# Fitting a Minibinder to a Tetratricopeptide Repeat Protein

The surface covered by the binder was a largely helical face of a tetratricopeptide repeat protein from a SAR202 cluster bacterium, with nonpolar and aromatic side chains bordered by charged ones. A 78-residue minibinder lay against it through its second and third helices.

Target sequence: MGQFHLAIRDYDKALRLDPKFVLGYLIRGLALNELDQHMQAVENYDQAINLSPDFTHAFIGRALAHAALGNDAEAQQDTDRAVDLGRHREQMEARLAAITEQR

Starting binder: SIGGNKKRYKRIEKKLKRIKRQFKDDPEMQEIVEVVIQSAKAEFEAVVGDVKKAAEVLEKYQILANILGAKAEAAAAR

Here is the predicted structure of the unmutated complex.
């Protein structure tokens, strides 16, 4: 728990060293979602997508973060994009439903 | 040094491969970790002759490995 938060703080250092580190933004977004900081997670996924517009994992992550925030239209848009990039719709919808149930 | 950086790269690679195995029930996380492994290899190999640039690449990927490791340990505890 504490080591997870400390790893996220070190993360800002990595992004200052390389502001175009697409994987850096993706992984920070994943970590922020685990901490229920979903709006900050969306911001990191936004940056990953801006740098790599076909980065499927960032669309998946952003869909899940939006779903947790109650932003269902945005979650569906990102889900549609992830499906267009090769993800299975049924698996994505199951993940979204699980989050919606927990809101 | 070049040799010290190569040793550090191999330790990071080994850690990432272990992390991938820890996500045995999560194919998406396995894919994400594999992307990180391949990106680390490509970036490190591109700059291995520049000791300072290689060290910066290794620091970036060490941080990613630490975050992914914490996530894998949290998932295993569930």
């Amino acid at each position: 728990m504490g080591q997870f938060h400390l790893a996220i703080r070190d993360y800002d250092k990595a992004l200052r060293l390389d502001p175009k580190f697409v994987l850096g933004y993706l992984i920070r977004g994943l970590a922020l979602n685990e901490l229920d900081q979903h709006m900050q997670a969306v911001e990191n996924y936004d940056q990953a997508i801006n740098l790599s517009p076909d980065f499927t994992h960032a669309f998946i992550g952003r869909a899940l973060a939006h779903a947790a925030l109650g932003n269902d239209a945005e979650a569906q848009q990102d889900t549609d994009r992830a499906v267009d990039l090769g993800r299975h719709r049924e698996q994505m919808e199951a993940r979204l439903a699980a989050i919606t149930e927990q809101r | 040094s070049i040799g010290g950086n190569k040793k550090r790269y191999k330790r990071i690679e080994k850690k990432l491969k272990r992390i991938k195995r820890q996500f045995k029930d999560d194919p998406e996380m396995q894919e994400i970790v594999e992307v990180v492994i391949q990106s680390a290899k490509a970036e490190f190999e591109a700059v291995v002759g520049d000791v300072k640039k290689a060290a910066e690449v290794l620091e970036k990927y060490q941080i990613l490995a630490n975050i992914l490791g914490a996530k894998a340990e949290a998932a295993a505890a569930r």

Every structure and binding outcome described here was computed, and none was measured. Each variant was made by swapping binder residues in the best design so far and was then compared with that design.

## 1. E28W/I67R/K71I

The binder's Glu28 lay against the target's Ile60 and paired with Arg95. Binder Ile67 touched target Ala7, Tyr11 and Ile27, and binder Lys71 paired with target Glu34. The variant was predicted to form a tighter complex and became the best design so far.

Trp28 spread across target Leu30, Ile60, Gly61, Leu64 and Arg95, whose salt bridge passed to binder Asp26. Arg67 paired with target Asp12, and Ile71 met target Leu30 and Ala31. Added nonpolar burial probably helped, though no swap could be credited alone.

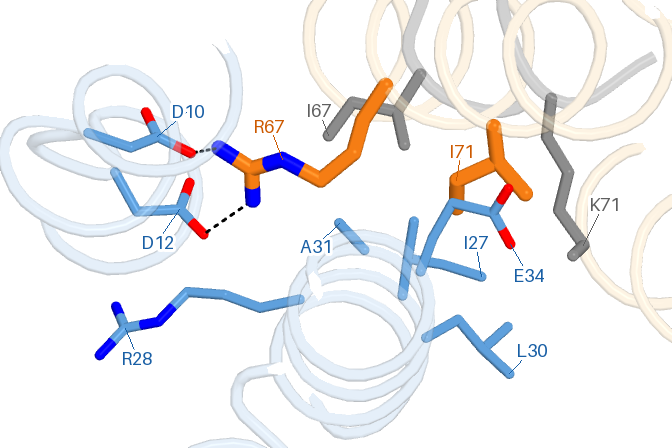
I67R and K71I near target Asp12, Ile27, Leu30, Ala31 and Glu34, with old side chains gray, new ones orange and target residues blue. Here and below, any dashes link polar atoms that lie close in one sampled model; the text goes by what most predictions agree on, which may be fewer bonds.

## 2. D26S/V36E/R78N

Binder Asp26 and Arg78 formed salt bridges with target Arg95 and Glu34, while binder Val36 grazed target Leu23 and Ile27. The predicted interface was far worse, and the variant was dropped.

The binder could not be placed reliably. Removing both ion pairs while putting a charge beside nonpolar residues was a plausible cause.

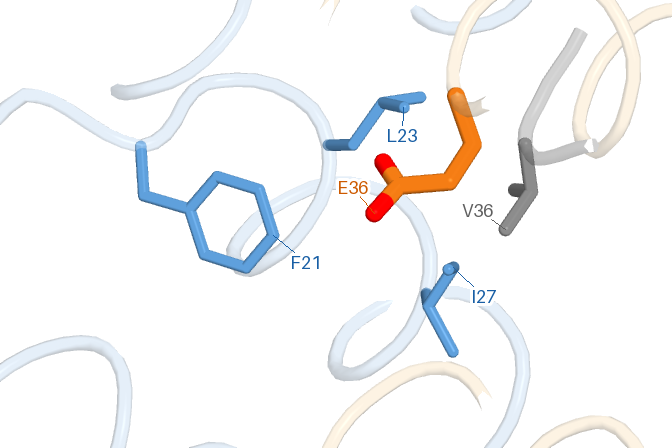
V36E near target Phe21, Leu23 and Ile27.

## 3. E56R/L64F

Binder Glu56 brushed target Leu17, and binder Leu64 rested on target Phe21, Leu23 and Ile27. These swaps made for a much worse predicted binder and were discarded.

Arg56 found no lasting partner. Phe64 reached target Tyr11 and Gly24 but left Leu23, and binder Glu59 and Lys60 lost packing around target Lys13, Leu17 and Asp18. That edge may have been disturbed by either swap.

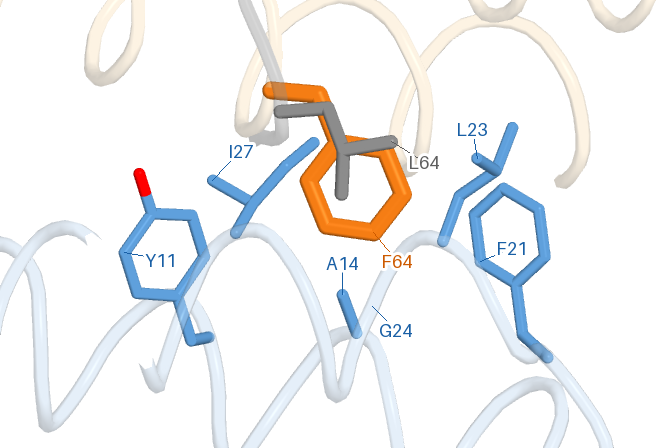
L64F among target Tyr11, Phe21, Leu23, Gly24 and Ile27.

## 4. I32W/I63E

Binder Ile32 touched target Leu30 and His57, and binder Ile63 touched target Lys13 and Ala14. The target was expected to find this variant a looser partner, so it was set aside.

Trp32 added target Leu26 and Gly61, but binder Val35 lost target Leu23. Glu63 kept the same neighbors. The large ring may have crowded the helix, or the carboxylate may have been costly to bury.

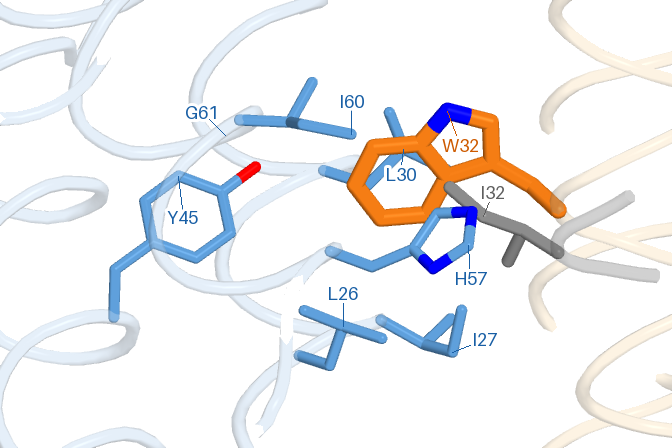
I32W beside target Leu26, Leu30, His57 and Gly61.

## 5. L64W/R67I

Binder Leu64 still rested on target Phe21, Leu23 and Ile27, while binder Arg67 paired with target Asp12 and touched Ile27 and Ala31. The complex was predicted to be tighter, and both swaps were carried forward.

Trp64 contacted target Tyr11, Ala14, Leu15, Phe21, Gly24 and Ile27, and the restored Ile67 returned to target Ala7, Tyr11 and Ile27. Binder Trp28 also gained a hydrogen bond to target His57. Glycine leaves room beside a helix, which the broad indole probably filled. Phenylalanine had reached Gly24 too, but not Ala14 or Leu15.

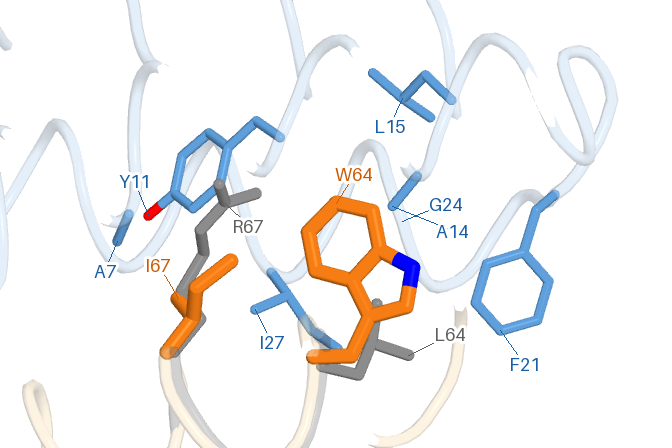
L64W and R67I against target Ala7, Tyr11, Ala14, Leu15, Phe21, Gly24 and Ile27.

## 6. E31D/E43K/A74Y

Binder Glu31 touched target His57 and paired with Arg87. Binder Glu43 sat near the like charge of target Asp18, and binder Ala74 skimmed target Phe4 and Glu34. The modelled interface was far poorer, and the swaps were not kept.

The shorter Asp31 lost its salt bridge, and Lys43 made no stable contact. Tyr74 lay against target Met1, Phe4 and Glu34, but binder Glu59 and Lys60 lost packing, perhaps because the bulky ring shifted the helix.

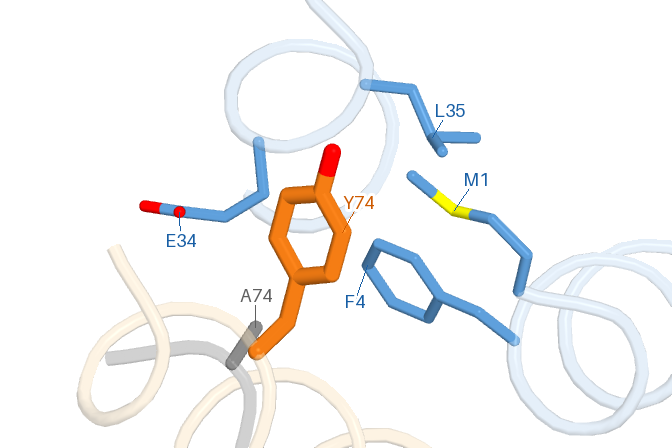
A74Y beside target Met1, Phe4 and Glu34.

## 7. E43D/Y61F/E73R

Binder Glu43 lay near target Asp18, binder Tyr61 leaned on target Phe21, and binder Glu73 had no regular partner. Predicted binding was essentially unchanged, so the earlier design stayed.

Asp43 retained the like charge, Phe61 retained the ring contact, and Arg73 remained unengaged. The tyrosine hydroxyl appeared dispensable.

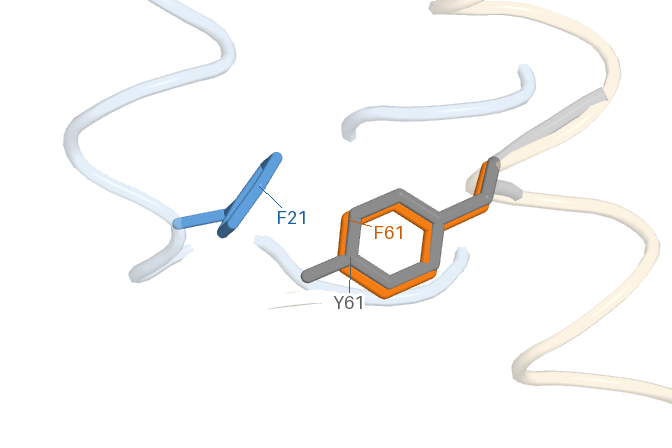
Y61F beside target Phe21.

## 8. R8W/V35E

Binder Arg8, in the first helix, had no lasting contact with the target, and binder Val35 touched target Leu23. The target was predicted to find this variant a tighter partner, and it became the best design so far.

Glu35 lay against target His57 and hydrogen-bonded to it, while binder Val36 took over Leu23. Trp8 stayed clear of the target. The new polar contact was the likelier explanation, although an indirect effect of Trp8 could not be excluded.

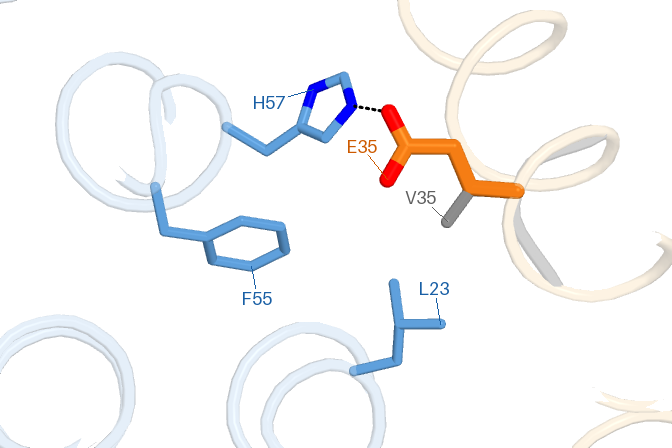
V35E near target Leu23, Phe55 and His57.

## 9. E31K/K60V/Y61H

Binder Glu31 paired with target Arg87. Binder Lys60 paired with target Asp18 and, like binder Tyr61, touched target Phe21. The computed complex was looser, and the variant was dropped.

Lys31 touched target His57, Val60 moved to target Ala14 and Leu17, and His61 only grazed Phe21. The lost salt bridges and weakened aromatic packing may have shared the cost.

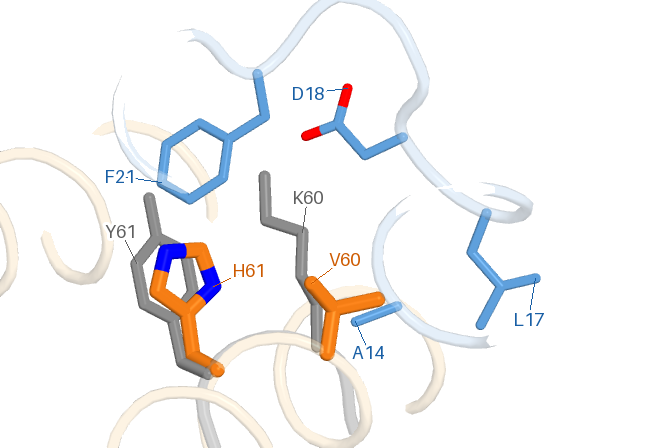
K60V and Y61H near target Ala14, Leu17, Asp18 and Phe21.

## 10. E43L/N66L/I67K

Binder Glu43 neighbored target Asp18, binder Asn66 brushed target Ala7, and binder Ile67 nestled among target Ala7, Ile8, Tyr11 and Ile27. The predicted interface was much worse, and the swaps were discarded.

Neither leucine engaged the target. Lys67 paired with target Asp10 and made a backbone hydrogen bond with Tyr11, but left Ala7, Ile8 and Ile27. The polar gains apparently did not repay the lost packing.

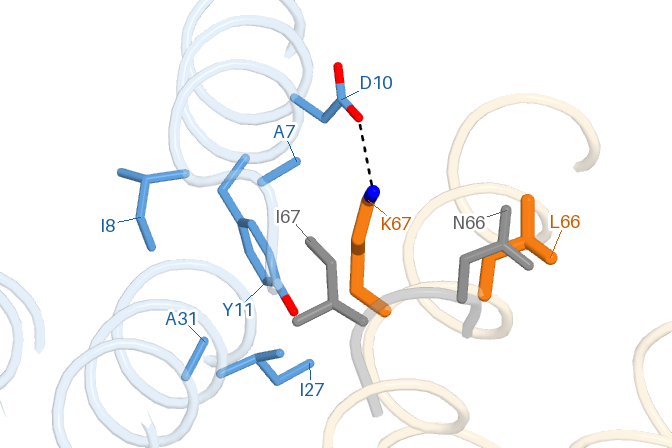
I67K and N66L near target Ala7, Ile8, Asp10, Tyr11 and Ile27.

## 11. I32A/I67P

Binder Ile32 touched target Leu26 and His57, and binder Ile67 occupied the patch from target Ala7 to Ile27. The pair made for a far worse predicted binder and was not kept.

Ala32 scarcely reached its neighbors, Pro67 retained only target Tyr11 and Ile27, and binder Trp28 and Glu35 lost their hydrogen bonds to His57. Smaller side chains probably left gaps, and proline may have distorted the helix.

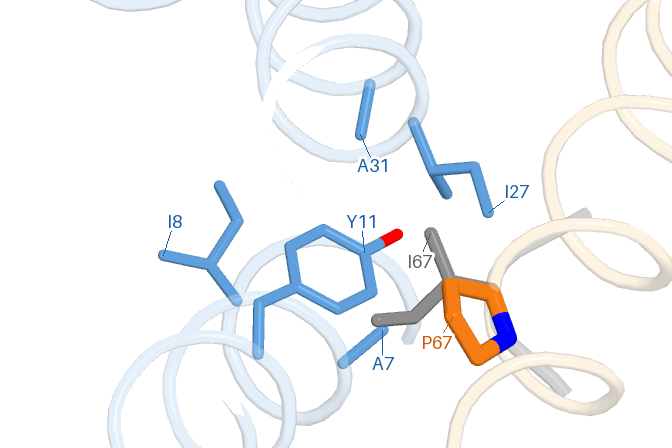
I67P near target Ala7, Ile8, Tyr11 and Ile27.

## 12. D26R/K60R

Binder Asp26 paired with target Arg95, and binder Lys60 touched target Phe21 and paired with Asp18. The target was expected to bind this variant about equally well, and the earlier design stayed.

Arg60 preserved the Asp18 salt bridge and touched target Leu17. Arg26 had no partner, suggesting that the loop's ion pair mattered little.

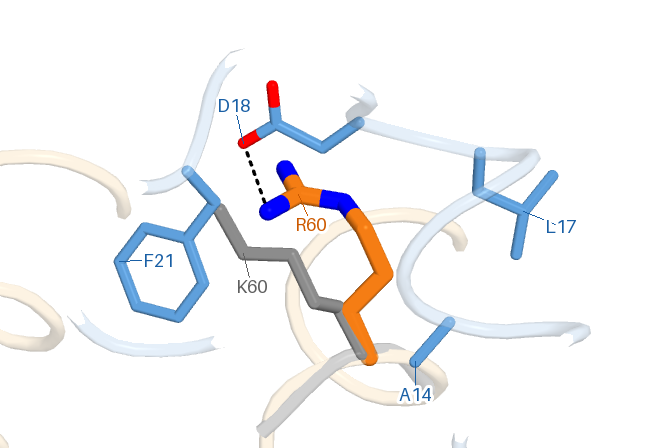
K60R near target Leu17, Asp18 and Phe21.

## 13. E43D/E59D

Binder Glu43 lay near target Asp18, while binder Glu59 paired with target Lys13 and touched Leu17. The predicted complex was about as tight as before, and neither swap was adopted.

Asp43 kept the like charge. Asp59 lost the salt bridge and merely brushed Leu17, so these peripheral contacts seemed to contribute little.

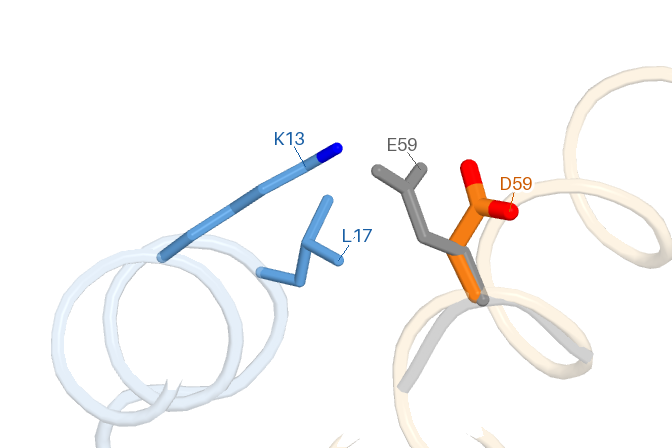
E59D near target Lys13 and Leu17.

## 14. V36K/K60E

Binder Val36 rested on target Leu23, and binder Lys60 touched target Phe21 and paired with Asp18. The computed interface was far worse, and the variant was dropped.

No dependable binding arrangement emerged. Glu60 could have repelled Asp18, and, as in variant 2, position 36 brought a charge to a nonpolar spot.

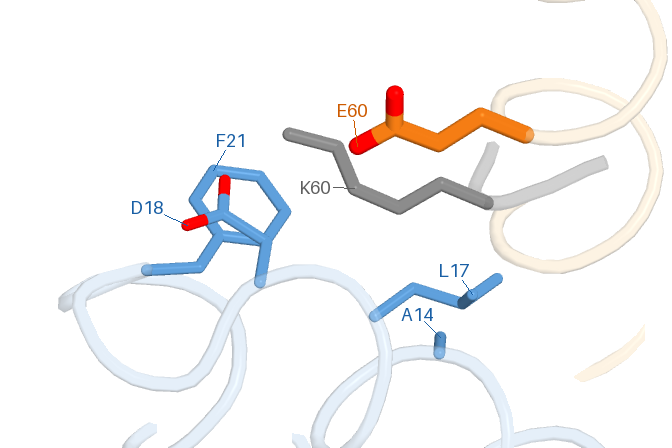
K60E near target Leu17, Asp18 and Phe21.

## 15. E43R/K60P

Binder Glu43 and Lys60 both lay by target Asp18, the former as a like charge and the latter in a salt bridge. The swaps left predicted binding about the same and were not adopted.

Pro60 touched target Ala14 and Leu17, while Arg43 took over the pairing with Asp18. That exchange may have offset the loss of the lysine.

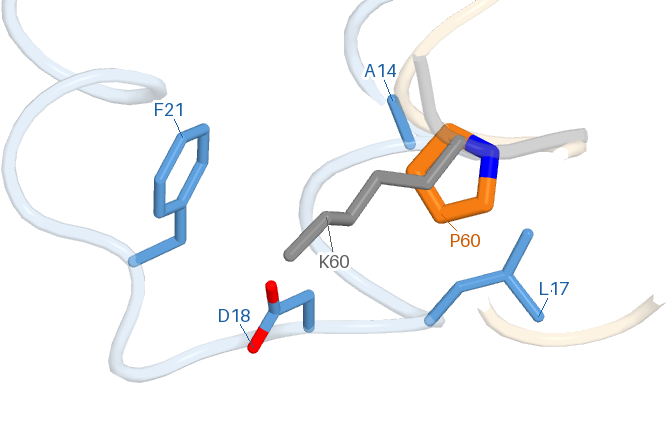
K60P near target Ala14, Leu17, Asp18 and Phe21.

## 16. L68I/I71P

Binder Leu68 touched target Ile27, and binder Ile71 covered target Leu30, Ala31 and Glu34. The target was predicted to find this variant a much looser partner, so it was discarded.

Ile68 kept its contact, but Pro71 touched only target Phe4, and binder Arg78 lost its salt bridge to Glu34. Proline probably disrupted the end of the helix.

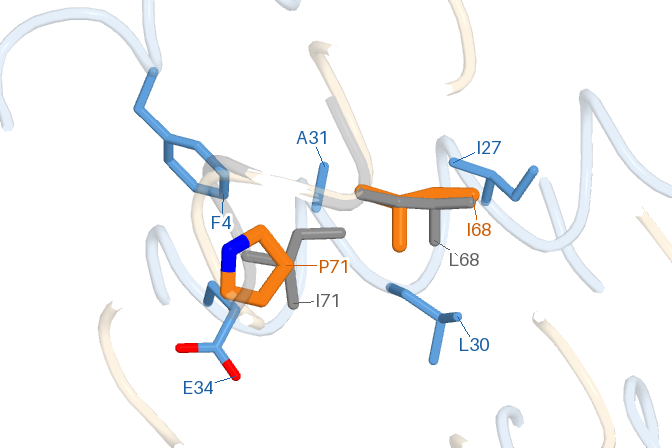
I71P and L68I near target Phe4, Ile27, Leu30, Ala31 and Glu34.

## 17. W28L/L68F/A74N

Binder Trp28 spanned target Leu30, His57, Ile60, Gly61, Leu64 and Arg95. Binder Leu68 touched target Ile27, and binder Ala74 grazed target Glu34. The modelled complex was far looser, and the variant was set aside.

Phe68 kept Ile27 and Asn74 hydrogen-bonded to Glu34, but Leu28 reached only Ile60 and Arg95. Losing the indole's coverage was the likeliest cost.

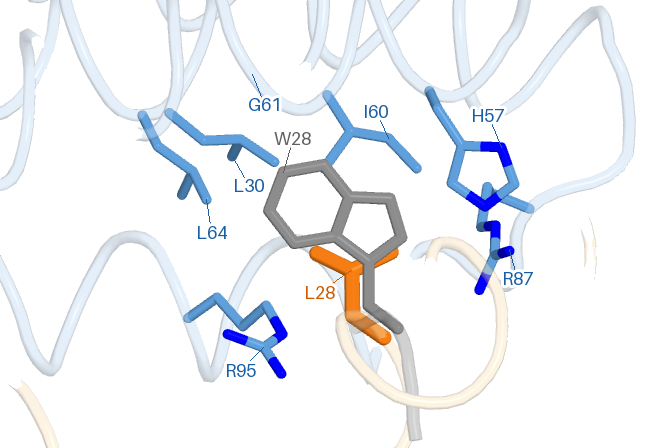
W28L near target Leu30, His57, Ile60, Gly61, Leu64 and Arg95.

## 18. S39E/W64L/I67T

Binder Ser39 skimmed target Phe21 and Leu23, while binder Trp64 and Ile67 covered the surface around target Tyr11 and Ile27. The predicted interface was worse, and the swaps were not kept.

Glu39 lay against Leu23. Leu64 regained Leu23 but gave up target Ala14, Leu15 and Gly24, and Thr67 lost target Ile8. The patch was probably less well filled and faced more polar groups.

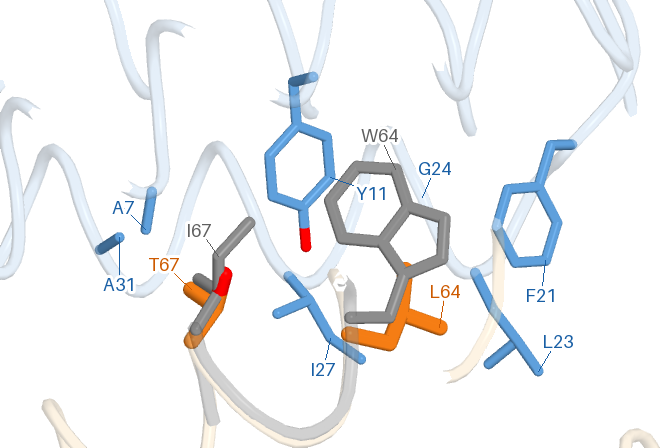
W64L and I67T near target Ala7, Tyr11, Phe21, Leu23, Gly24 and Ile27.

## 19. W28F/Y61M

Binder Trp28 covered the site around target Ile60 and hydrogen-bonded to His57, and binder Tyr61 leaned on target Phe21. These swaps made for a far worse predicted binder and were dropped.

Phe28 lost the hydrogen bond along with target Gly61 and Leu64. Met61 did not engage the target, and binder Lys60 also left Phe21. Both sites were probably weakened.

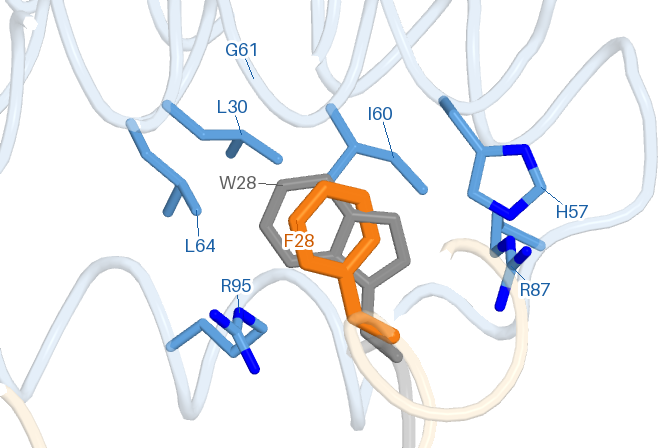
W28F near target Leu30, His57, Ile60, Gly61, Leu64 and Arg95.

## The resulting design

Variant 8 was the best overall, carrying R8W/E28W/V35E/L64W/K71I relative to the start. Its interface was modelled with confidence, and it was predicted to bind far better than the starting design.

Final binder: SIGGNKKWYKRIEKKLKRIKRQFKDDPWMQEIVEEVIQSAKAEFEAVVGDVKKAAEVLEKYQIWANILGAIAEAAAAR

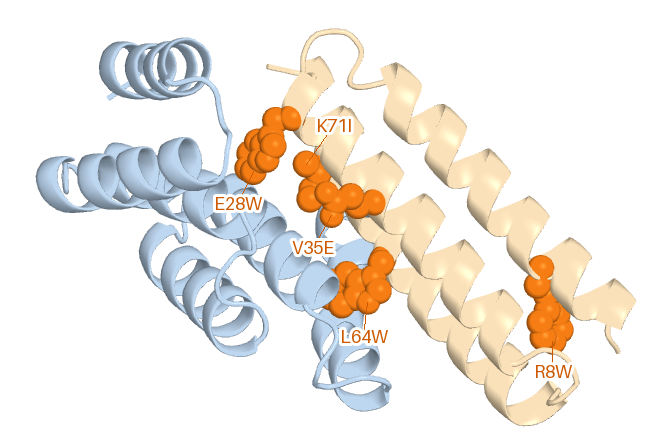
The final complex, with the target pale blue, the binder pale orange and side chains that differ from the start as orange spheres.

## What this target wants from a binder

Because swaps came in groups, preferences at single positions were inferred. The predictions favored tryptophan at binder positions 28 and 64, each spreading over a nonpolar patch containing a target glycine, Gly61 and Gly24 respectively. They also favored isoleucine at binder positions 32, 67 and 71, valine at 36 against target Leu23, and tyrosine or phenylalanine at 61 against target Phe21.

Among polar contacts, the predictions favored binder Glu35 bonding to target His57, binder Glu31 reaching target Arg87, and a positive partner for target Asp18 from binder position 43 or 60. The salt bridges from binder positions 26 and 59 appeared expendable.

The predictions argued against smaller side chains at the tryptophan sites, a charge at binder position 36, an acid at 60, proline at 67 or 71, and trading nonpolar packing at 67 for a salt bridge.